# Shaping a minibinder for a putative carnitine-CoA ligase

This site asks a binder to cover hydrophobic side chains without stranding the charges, amides and open backbone edge that lie among them. Any polar group that loses its water needs a new partner. The target is a putative crotonobetaine/carnitine-CoA ligase from Enterobacteriaceae, possibly a single domain of it, and the minibinder has 63 residues. All structures and effects on binding described here are computed, not measured.

Target sequence: MDIVGGQHLRQMWDDLAGIYEDKTALIFESCAGEGQHFSYAALNREINHTANLFYSLGVRKGDNVALHLDNCPEFIFCWFGLAKIGAIVVPINARLLREESAWILQNSRTSLLVTSAPFYPMYRQTQQEGHTPLRHICLIGATFPVEEGVSHFHTLKAQQPDVLLYTPPLTPEDTAEILFTSGTTSRPKGVVITHYNLRFAGYYSAWQCALREDDVYLTVMPAFHIDCQCTAAMAAFSAGATFVLFEKYSARAFWDR

Starting binder: SRKEELLEIMREVMEALGDKENAEEVLEVLESFPDDEWRDVDVIFFIFLGAYENGRRLRIIDS

The predicted pose of the binder on its target:
């Protein structure tokens, strides 16, 4: 039996927001001990703001957008914001350096990247060298003035409405994510992950773990890994549970909580 | 290694399914993941099986 049916991630989030409303969906814990909390309804609004942000930057269904981010709420916003408009997230392992990350941009033909201040110097250099299609950097957490080809993520997001402006038709077979690998081969390949694949993984993982809506699922794993996305985030959201995402593992911070 | 163990299991399952062309393409990509990312390999294979049972295939893009 096909447990996903015809559902895609835009419909998933609208349904979750309608069913669970003010119930806590996401808790993010920074290394500084600051917590951010988002209900299902609030998280869906953040996702919609972010989808509209991408639309304002010219992103359309089928377009790739790369993410080079450590764990943060904005990863969740971008992942599902892109999915809501049928665009494609290309997560980049945050530990990769300039040569490897540039290779991914070139081979994914990605012209838009979302990253944060620590990684900006590397990507600005890549952008200026002109060997990749990278044309625009959307930057999280910077306070310096933006230059041509750069914008501030939160400034743009704050200008967007709560409801989607761009709602192209979606099917479960549409691509949601492409995973590039640079393992032992000299030529990375991309694994296509569809809306169906993510929904299936979430349903099955939640069922296999017997997750219920009153459960709380915590992870310290990187959100850019498909393992974390499927067995933690998608599983928790598929069950209507609470997903807790830590910025980084800290034995001291973990025990205090 | 845990990745090698998973790949051996995956080969057996893929051979039993009878789609050798797709199986070889998928296994080649999974082998290219770093050994310490075996959990991602496990999840991708799991997604492949779920897709296959519902008449779908895992798509691989060559760069």
């Amino acid at each position: 039996m096909d447990i996903v049916g015809g559902q895609h991630l835009r419909q998933m989030w609208d349904d979750l927001a309608g069913i669970y409303e003010d119930k806590t969906a996401l808790i993010f814990e920074s290394c500084a001990g600051e917590g951010q909390h988002f209900s299902y309804a609030a998280l869906n609004r953040e996702i919609n703001h972010t989808a509209n942000l991408f639309y304002s930057l010219g992103v359309r269904k089928g377009d790739n957008v790369a993410l080079h981010l450590d764990n943060c709420p904005e990863f969740i916003f971008c992942w599902f914001g892109l999915a809501k408009i049928g665009a494609i997230v290309v997560p980049i392992n945050a530990r990769l350096l300039r040569e490897e990350s540039a290779w991914i941009l070139q081979n994914s033909r990605t012209s838009l990247l979302v990253t944060s201040a620590p990684f900006y110097p590397m990507y600005r250099q890549t952008q200026q060298e002109g060997h990749t299609p990278l044309r625009h950097i959307c930057l999280i957490g910077a306070t310096f003035p933006v230059e041509e080809g750069v914008s501030h993520f939160h400034t743009l997001k704050a200008q967007q409405p709560d409801v989607l402006l761009y709602t192209p038709p979606l099917t479960p077979e549409d691509t949601a994510e492409i995973l590039f690998t640079s393992g032992t081969t000299s030529r990375p390949k991309g694994v296509v992950i569809t809306h169906y694949n993510l929904r299936f993984a979430g349903y099955y993982s939640a069922w296999q773990c017997a997750l219920r809506e009153d459960d709380v699922y915590l992870t310290v794993m990187p959100a850019f890994h498909i393992d974390c996305q499927c067995t933690a985030a998608m599983a928790a959201f598929s069950a209507g549970a609470t997903f807790v995402l830590f910025e980084k593992y800290s034995a001291r911070a973990f025990w205090d909580r | 290694s845990r990745k090698e163990e998973l790949l051996e299991i995956m080969r057996e399952v893929m051979e039993a399914l009878g789609d050798k062309e797709n199986a070889e393409e998928v296994l080649e990509v999974l082998e290219s993941f770093p050994d310490d990312e075996w959990r991602d390999v496990d999840v991708i294979f799991f997604i492949f099986l779920g897709a296959y049972e519902n008449g779908r295939r895992l798509r691989i893009i060559d760069s």

The binder lays its third helix against target residues 196–204 and 225–230. Its second helix reaches target Lys189, and its C-terminal segment pairs with the target strand at Gly190 and Val192. Every mutation is in the binder and is made on the running best, initially the starting sequence.

## The third helix at target residues 225–230

The first design changes aspartate 40 to serine and leucine 58 to lysine, and is predicted to bind more weakly than the start. Asp40 hydrogen-bonds to target His225 and the backbone of target Asp227, while Leu58 rests on target Val191. The variant cannot be placed reliably, so the cost could come from either site.

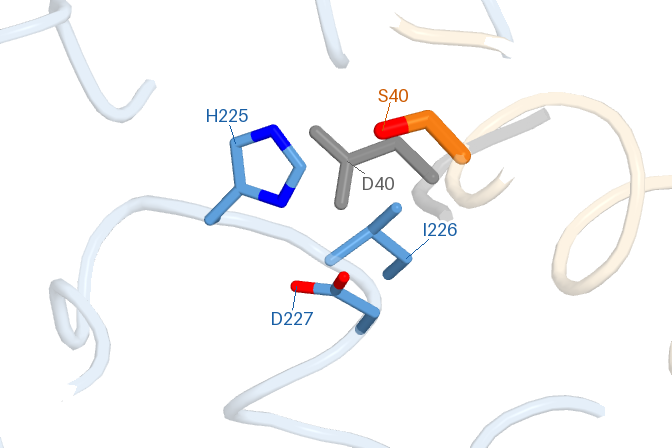
Aspartate 40 to serine, with the old side chain gray, the new one orange, and target His225, Ile226 and Asp227 blue. Here and below, any dashes link polar atoms that lie close in one sampled model; the discussion ignores those that don't recur across predictions.

With valine 43 to threonine, the binder is expected to rank above the running best, and the mutation is kept. Threonine has nearly the shape of valine and preserves the packing against target Ile226, Asp227 and Cys230. Its hydroxyl adds a hydrogen bond to Asp227, the likely source of the gain.

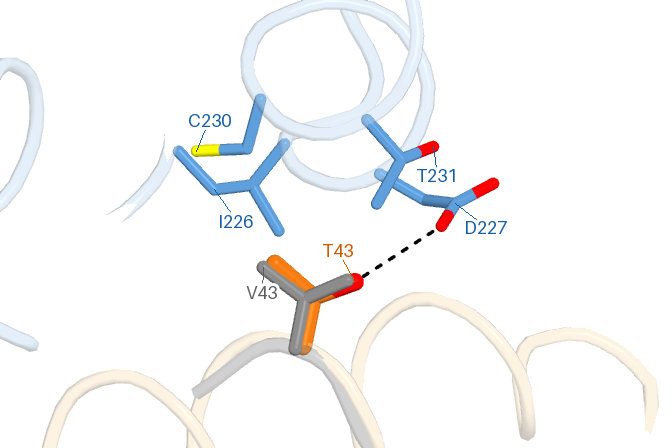
Valine 43 to threonine, beside target Ile226, Asp227 and Cys230.

In the modelled complex, aspartate 40 to phenylalanine with leucine 58 to tryptophan binds far less favorably than the running best. No trustworthy arrangement emerges. Phenylalanine cannot replace Asp40's hydrogen bonds, which now also reach the backbone of target Ile226, though the bulky tryptophan may share the blame.

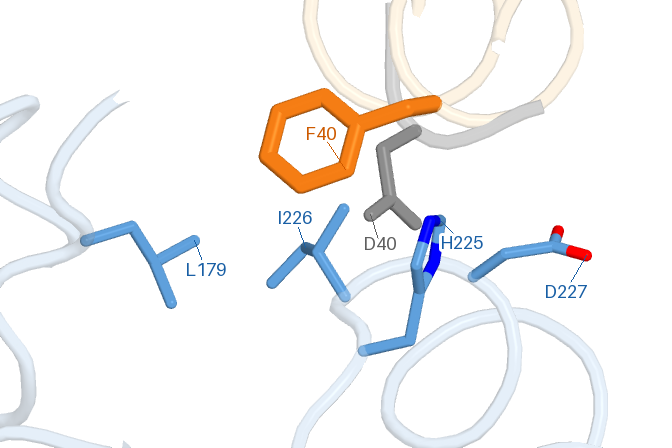
Aspartate 40 to phenylalanine, with target Leu179, His225, Ile226 and Asp227.

## The second and third helices and their connecting loop

For valine 29 to leucine, the prediction is no real difference, so valine stays. Leucine reaches beyond target Lys189 to Thr181 and Val191. Elsewhere, binder Glu37 gains a salt bridge to target Arg95 while binder Ser63 lets go of target Asn107, so gains and losses may cancel.

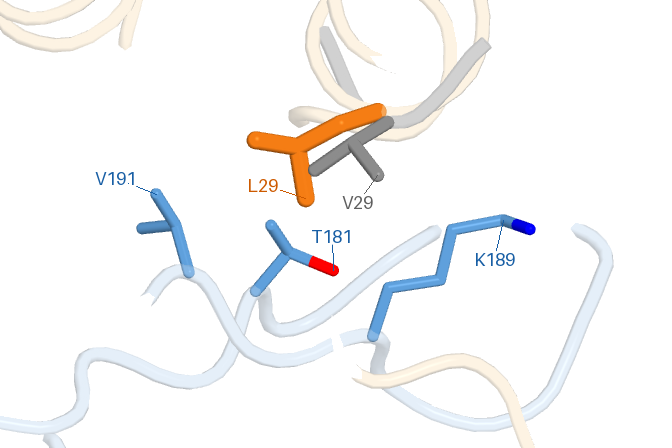
Valine 29 to leucine, near target Thr181, Lys189 and Val191.

The design with glutamate 37 to isoleucine and isoleucine 47 to phenylalanine is dropped, with far worse predicted binding. Glu37 had lain against target His225, and Ile47 against target Asn197. The new geometry is uncertain: losing the loop's acid, crowding the helix face with a ring, or both could be responsible.

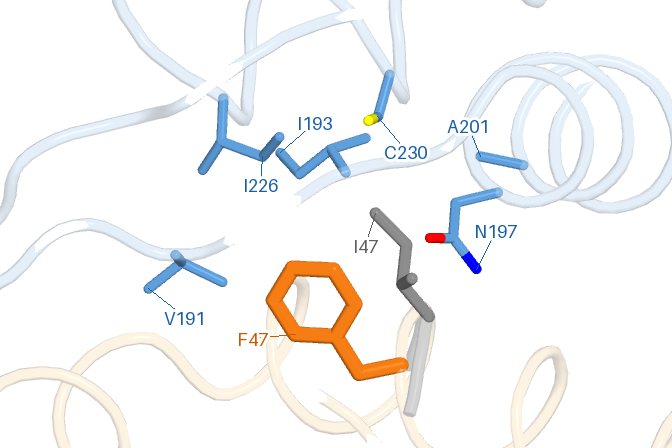
Isoleucine 47 to phenylalanine, among target Ile193, Asn197, Ala201, Ile226 and Cys230.

The complex carrying arginine 39 to glutamate and aspartate 40 to tryptophan is computed to be far less tight than the running best, and has no dependable binding mode. Arg39 had touched target Asp227, where glutamate could be repelled. This is also another loss that accompanies removal of Asp40, although always alongside a second mutation.

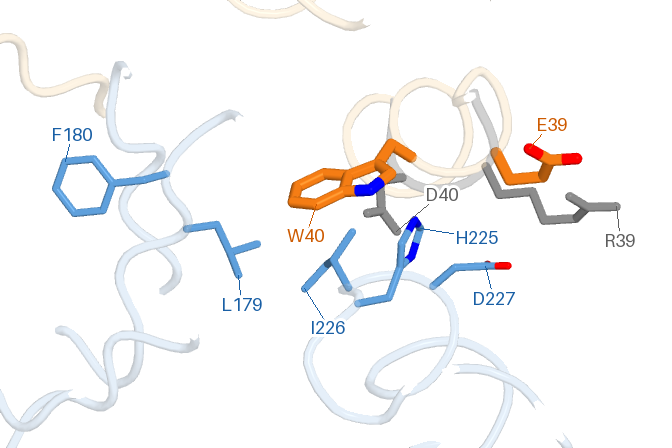
Arginine 39 to glutamate and aspartate 40 to tryptophan, with target Leu179, Phe180, His225, Ile226 and Asp227.

Next comes glutamate 37 to glutamine alone. This binder is predicted to bind far more weakly than the running best. Both side chains lie against target His225, so the contacts do not explain it. Since the amide keeps the size and removes the charge, I suspect electrostatics.

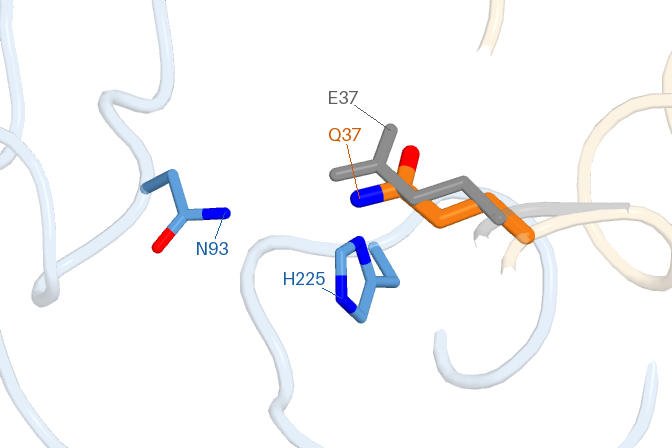
Glutamate 37 to glutamine, beside target Asn93 and His225.

## The target strand and the loop before it

With arginine 59 to leucine, predicted binding ranks alongside the running best, and arginine stays. Either residue touches target Val192 and bonds to it backbone to backbone, an interaction that needs no particular side chain.

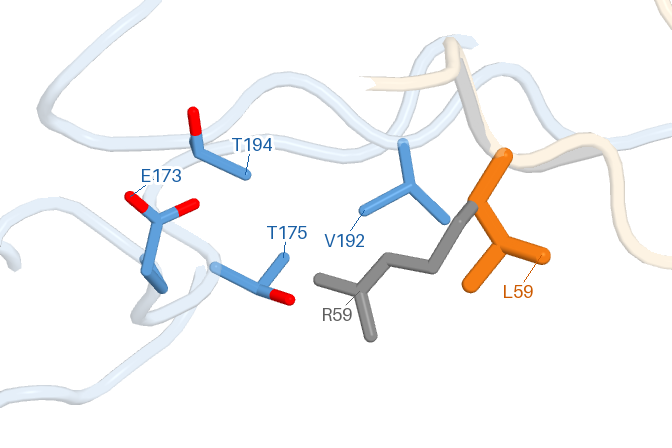
Arginine 59 to leucine, near target Glu173, Thr175, Val192 and Thr194.

Modelled on the target, serine 32 to glutamine with arginine 59 to glutamate binds more favorably, and both mutations are carried forward. Ser32 only grazes the target loop, whereas the longer glutamine hydrogen-bonds to target Thr181 and touches Lys189. Glu59 keeps the arginine's contacts, and binder Glu37 gains a hydrogen bond to target Asn93. Gln32 looks the likelier contributor, but this design cannot separate the two.

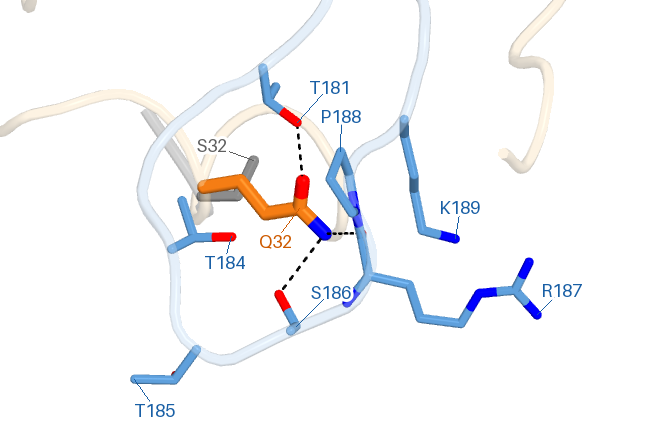
Serine 32 to glutamine, with target Thr181 and residues Thr184 through Lys189.

## The third helix at target residues 196–204

For alanine 51 to aspartate, the prediction is better binding, and this becomes the running best. Alanine scarcely reaches target Asn197, while aspartate hydrogen-bonds to it. As at binder position 43, the gain seems to come from giving a polar target group a partner.

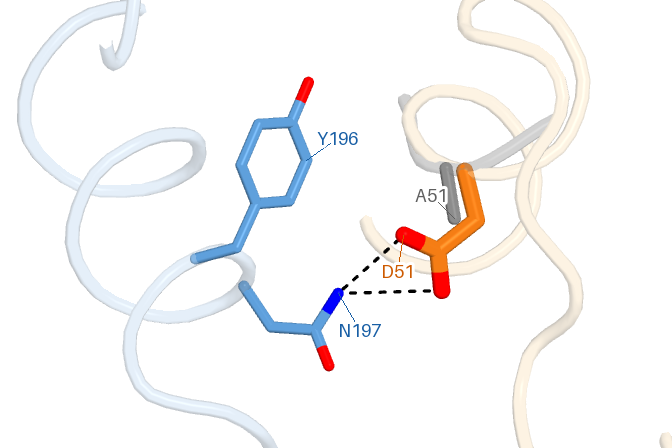
Alanine 51 to aspartate, beside target Tyr196 and Asn197.

Phenylalanine 46 to methionine brings neither gain nor loss in computed binding, and is not adopted. Methionine still covers target Ala201 and Tyr204 but gives up Phe200, which suggests that a flexible hydrophobic chain can stand in for the ring.

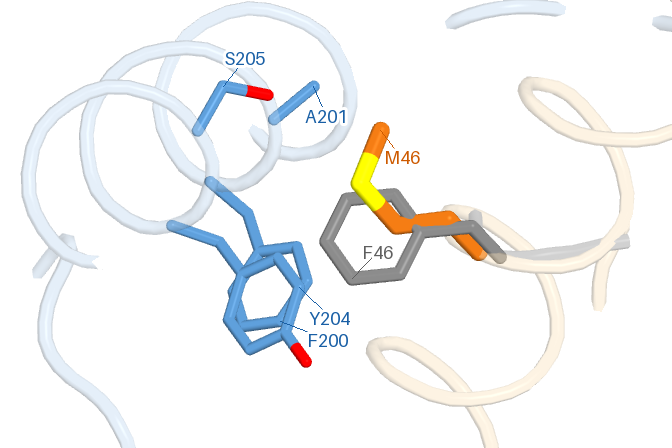
Phenylalanine 46 to methionine, with target Phe200, Ala201 and Tyr204.

## Around target Thr181 and Lys189

The complex with arginine 39 to lysine and isoleucine 61 to methionine is predicted to be about as tight as the running best, which stands. Lysine keeps a positive charge against target Asp227. Methionine loses target Phe180 and Val192 but retains Ile178 and the backbone bond to Gly190, apparently enough here.

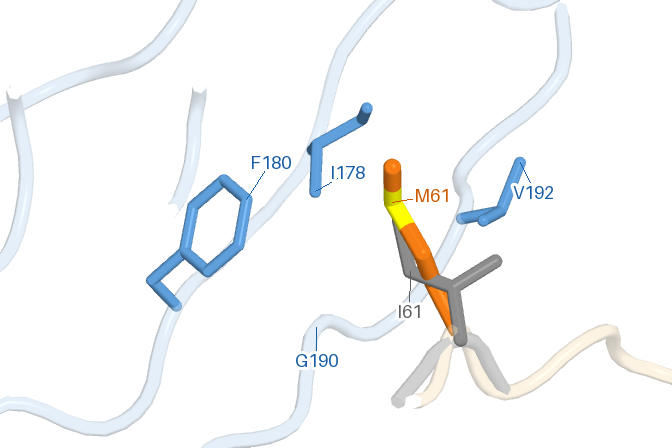
Isoleucine 61 to methionine, among target Ile178, Phe180, Gly190 and Val192.

Another design combines glutamine 32 to tyrosine with glutamate 37 to histidine, and is expected to bind more weakly than the running best. Both new rings still touch the target, but the hydrogen bonds to its Thr181 and Asn93 disappear, and binder Phe33 comes away from Thr181. Packing seems a poor substitute for those polar contacts, though neither mutation can be singled out.

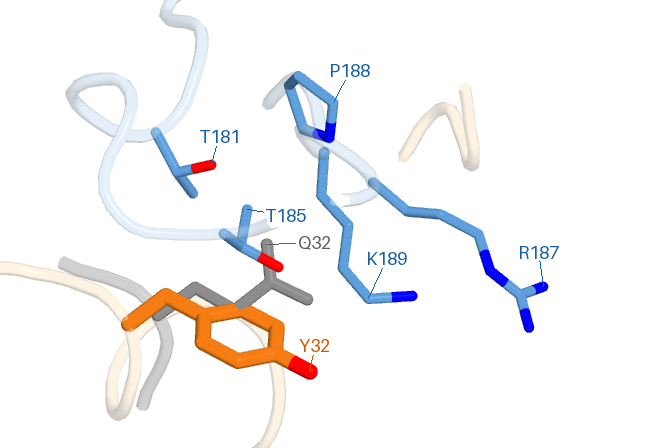
Glutamine 32 to tyrosine, near target Thr181, Thr185 and Lys189.

In the model, valine 29 to alanine binds about as favorably as the running best, so valine remains. Alanine keeps target Lys189 and loses Val191. With leucine also neutral, size appears to matter little over this range.

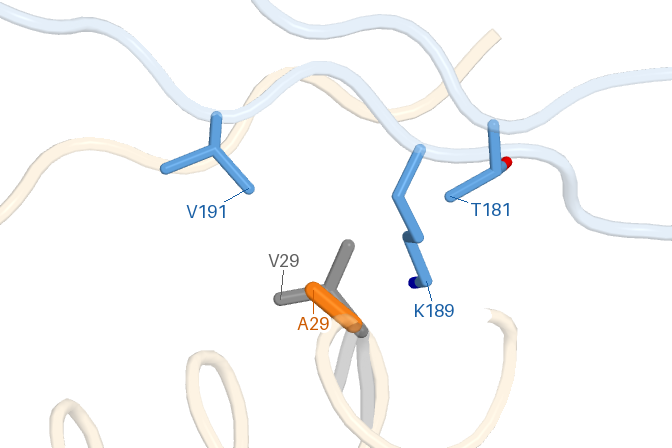
Valine 29 to alanine, with target Thr181, Lys189 and Val191.

## Around target Val192 and Ile193

For isoleucine 47 to leucine, the call is no appreciable difference in predicted binding, and isoleucine stays. Leucine keeps target Asn197 and adds Ile193 and Cys230, a reminder that extra contact need not improve a design.

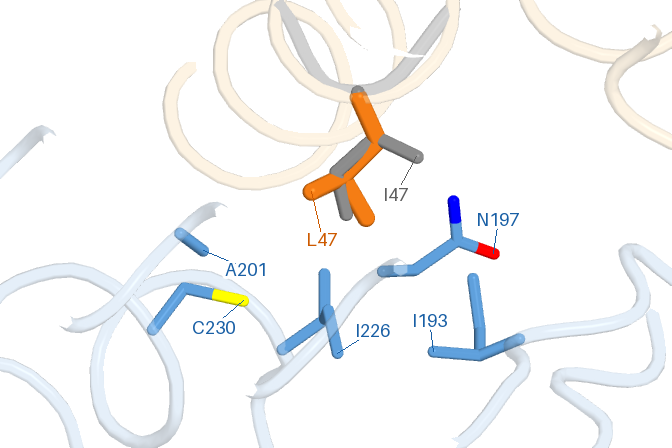
Isoleucine 47 to leucine, among target Ile193, Asn197 and Cys230.

Returning glutamate 59 to arginine gives no predicted gain or loss, and glutamate is retained. The packing and backbone bond to target Val192 survive the charge reversal. This points to Gln32 as the source of the earlier paired improvement.

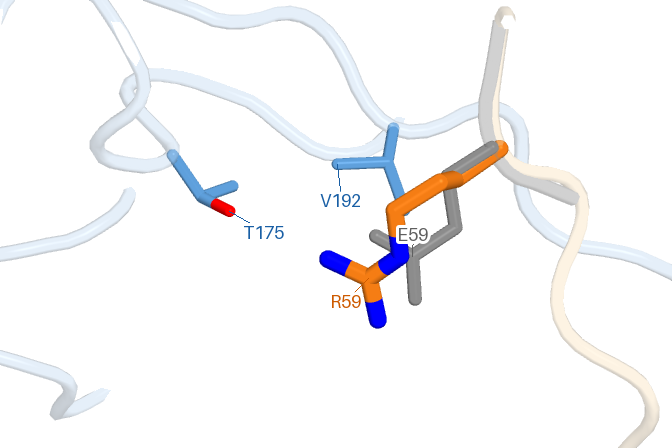
Glutamate 59 to arginine, beside target Thr175 and Val192.

## The whole interface

The best design carries serine 32 to glutamine, valine 43 to threonine, alanine 51 to aspartate and arginine 59 to glutamate. It is predicted to bind far better than the start, with a confidently modelled interface.

Final binder: SRKEELLEIMREVMEALGDKENAEEVLEVLEQFPDDEWRDVDTIFFIFLGDYENGRRLEIIDS

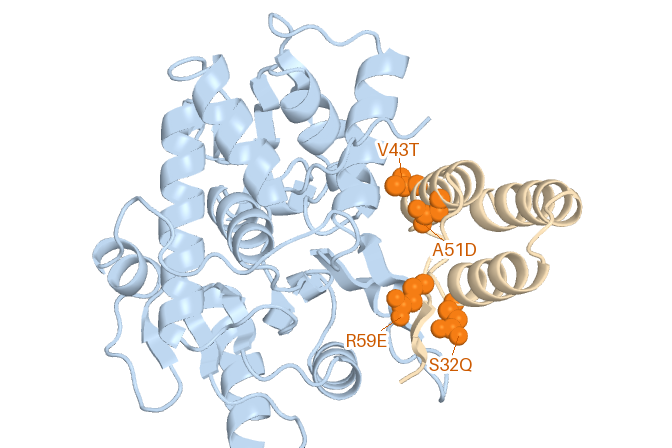
The final complex, with the target pale blue, the binder pale orange and the side chains that differ from the start as orange spheres.

The predictions favor binder side chains that reach the target's polar groups: glutamine at 32 for Thr181, threonine at 43 for Asp227, and aspartate at 51 for Asn197. They also favor keeping the acids near target His225, clearly for Glu37 and more tentatively for Asp40, which is never changed alone.

Binder positions 29, 46, 47 and 61 supply hydrophobic packing and tolerate modest nonpolar swaps, while position 59 accepts either charge or leucine. Binder Ile44, against target Leu179 and Ile226, and binder Arg56, salt-bridged to target Asp2 and Glu173, also belong to the interface but are untested. The predictions argue against neutralizing Glu37 and, on the evidence of paired mutations only, against large rings at 32, 40, 47 or 58 and an acid at 39.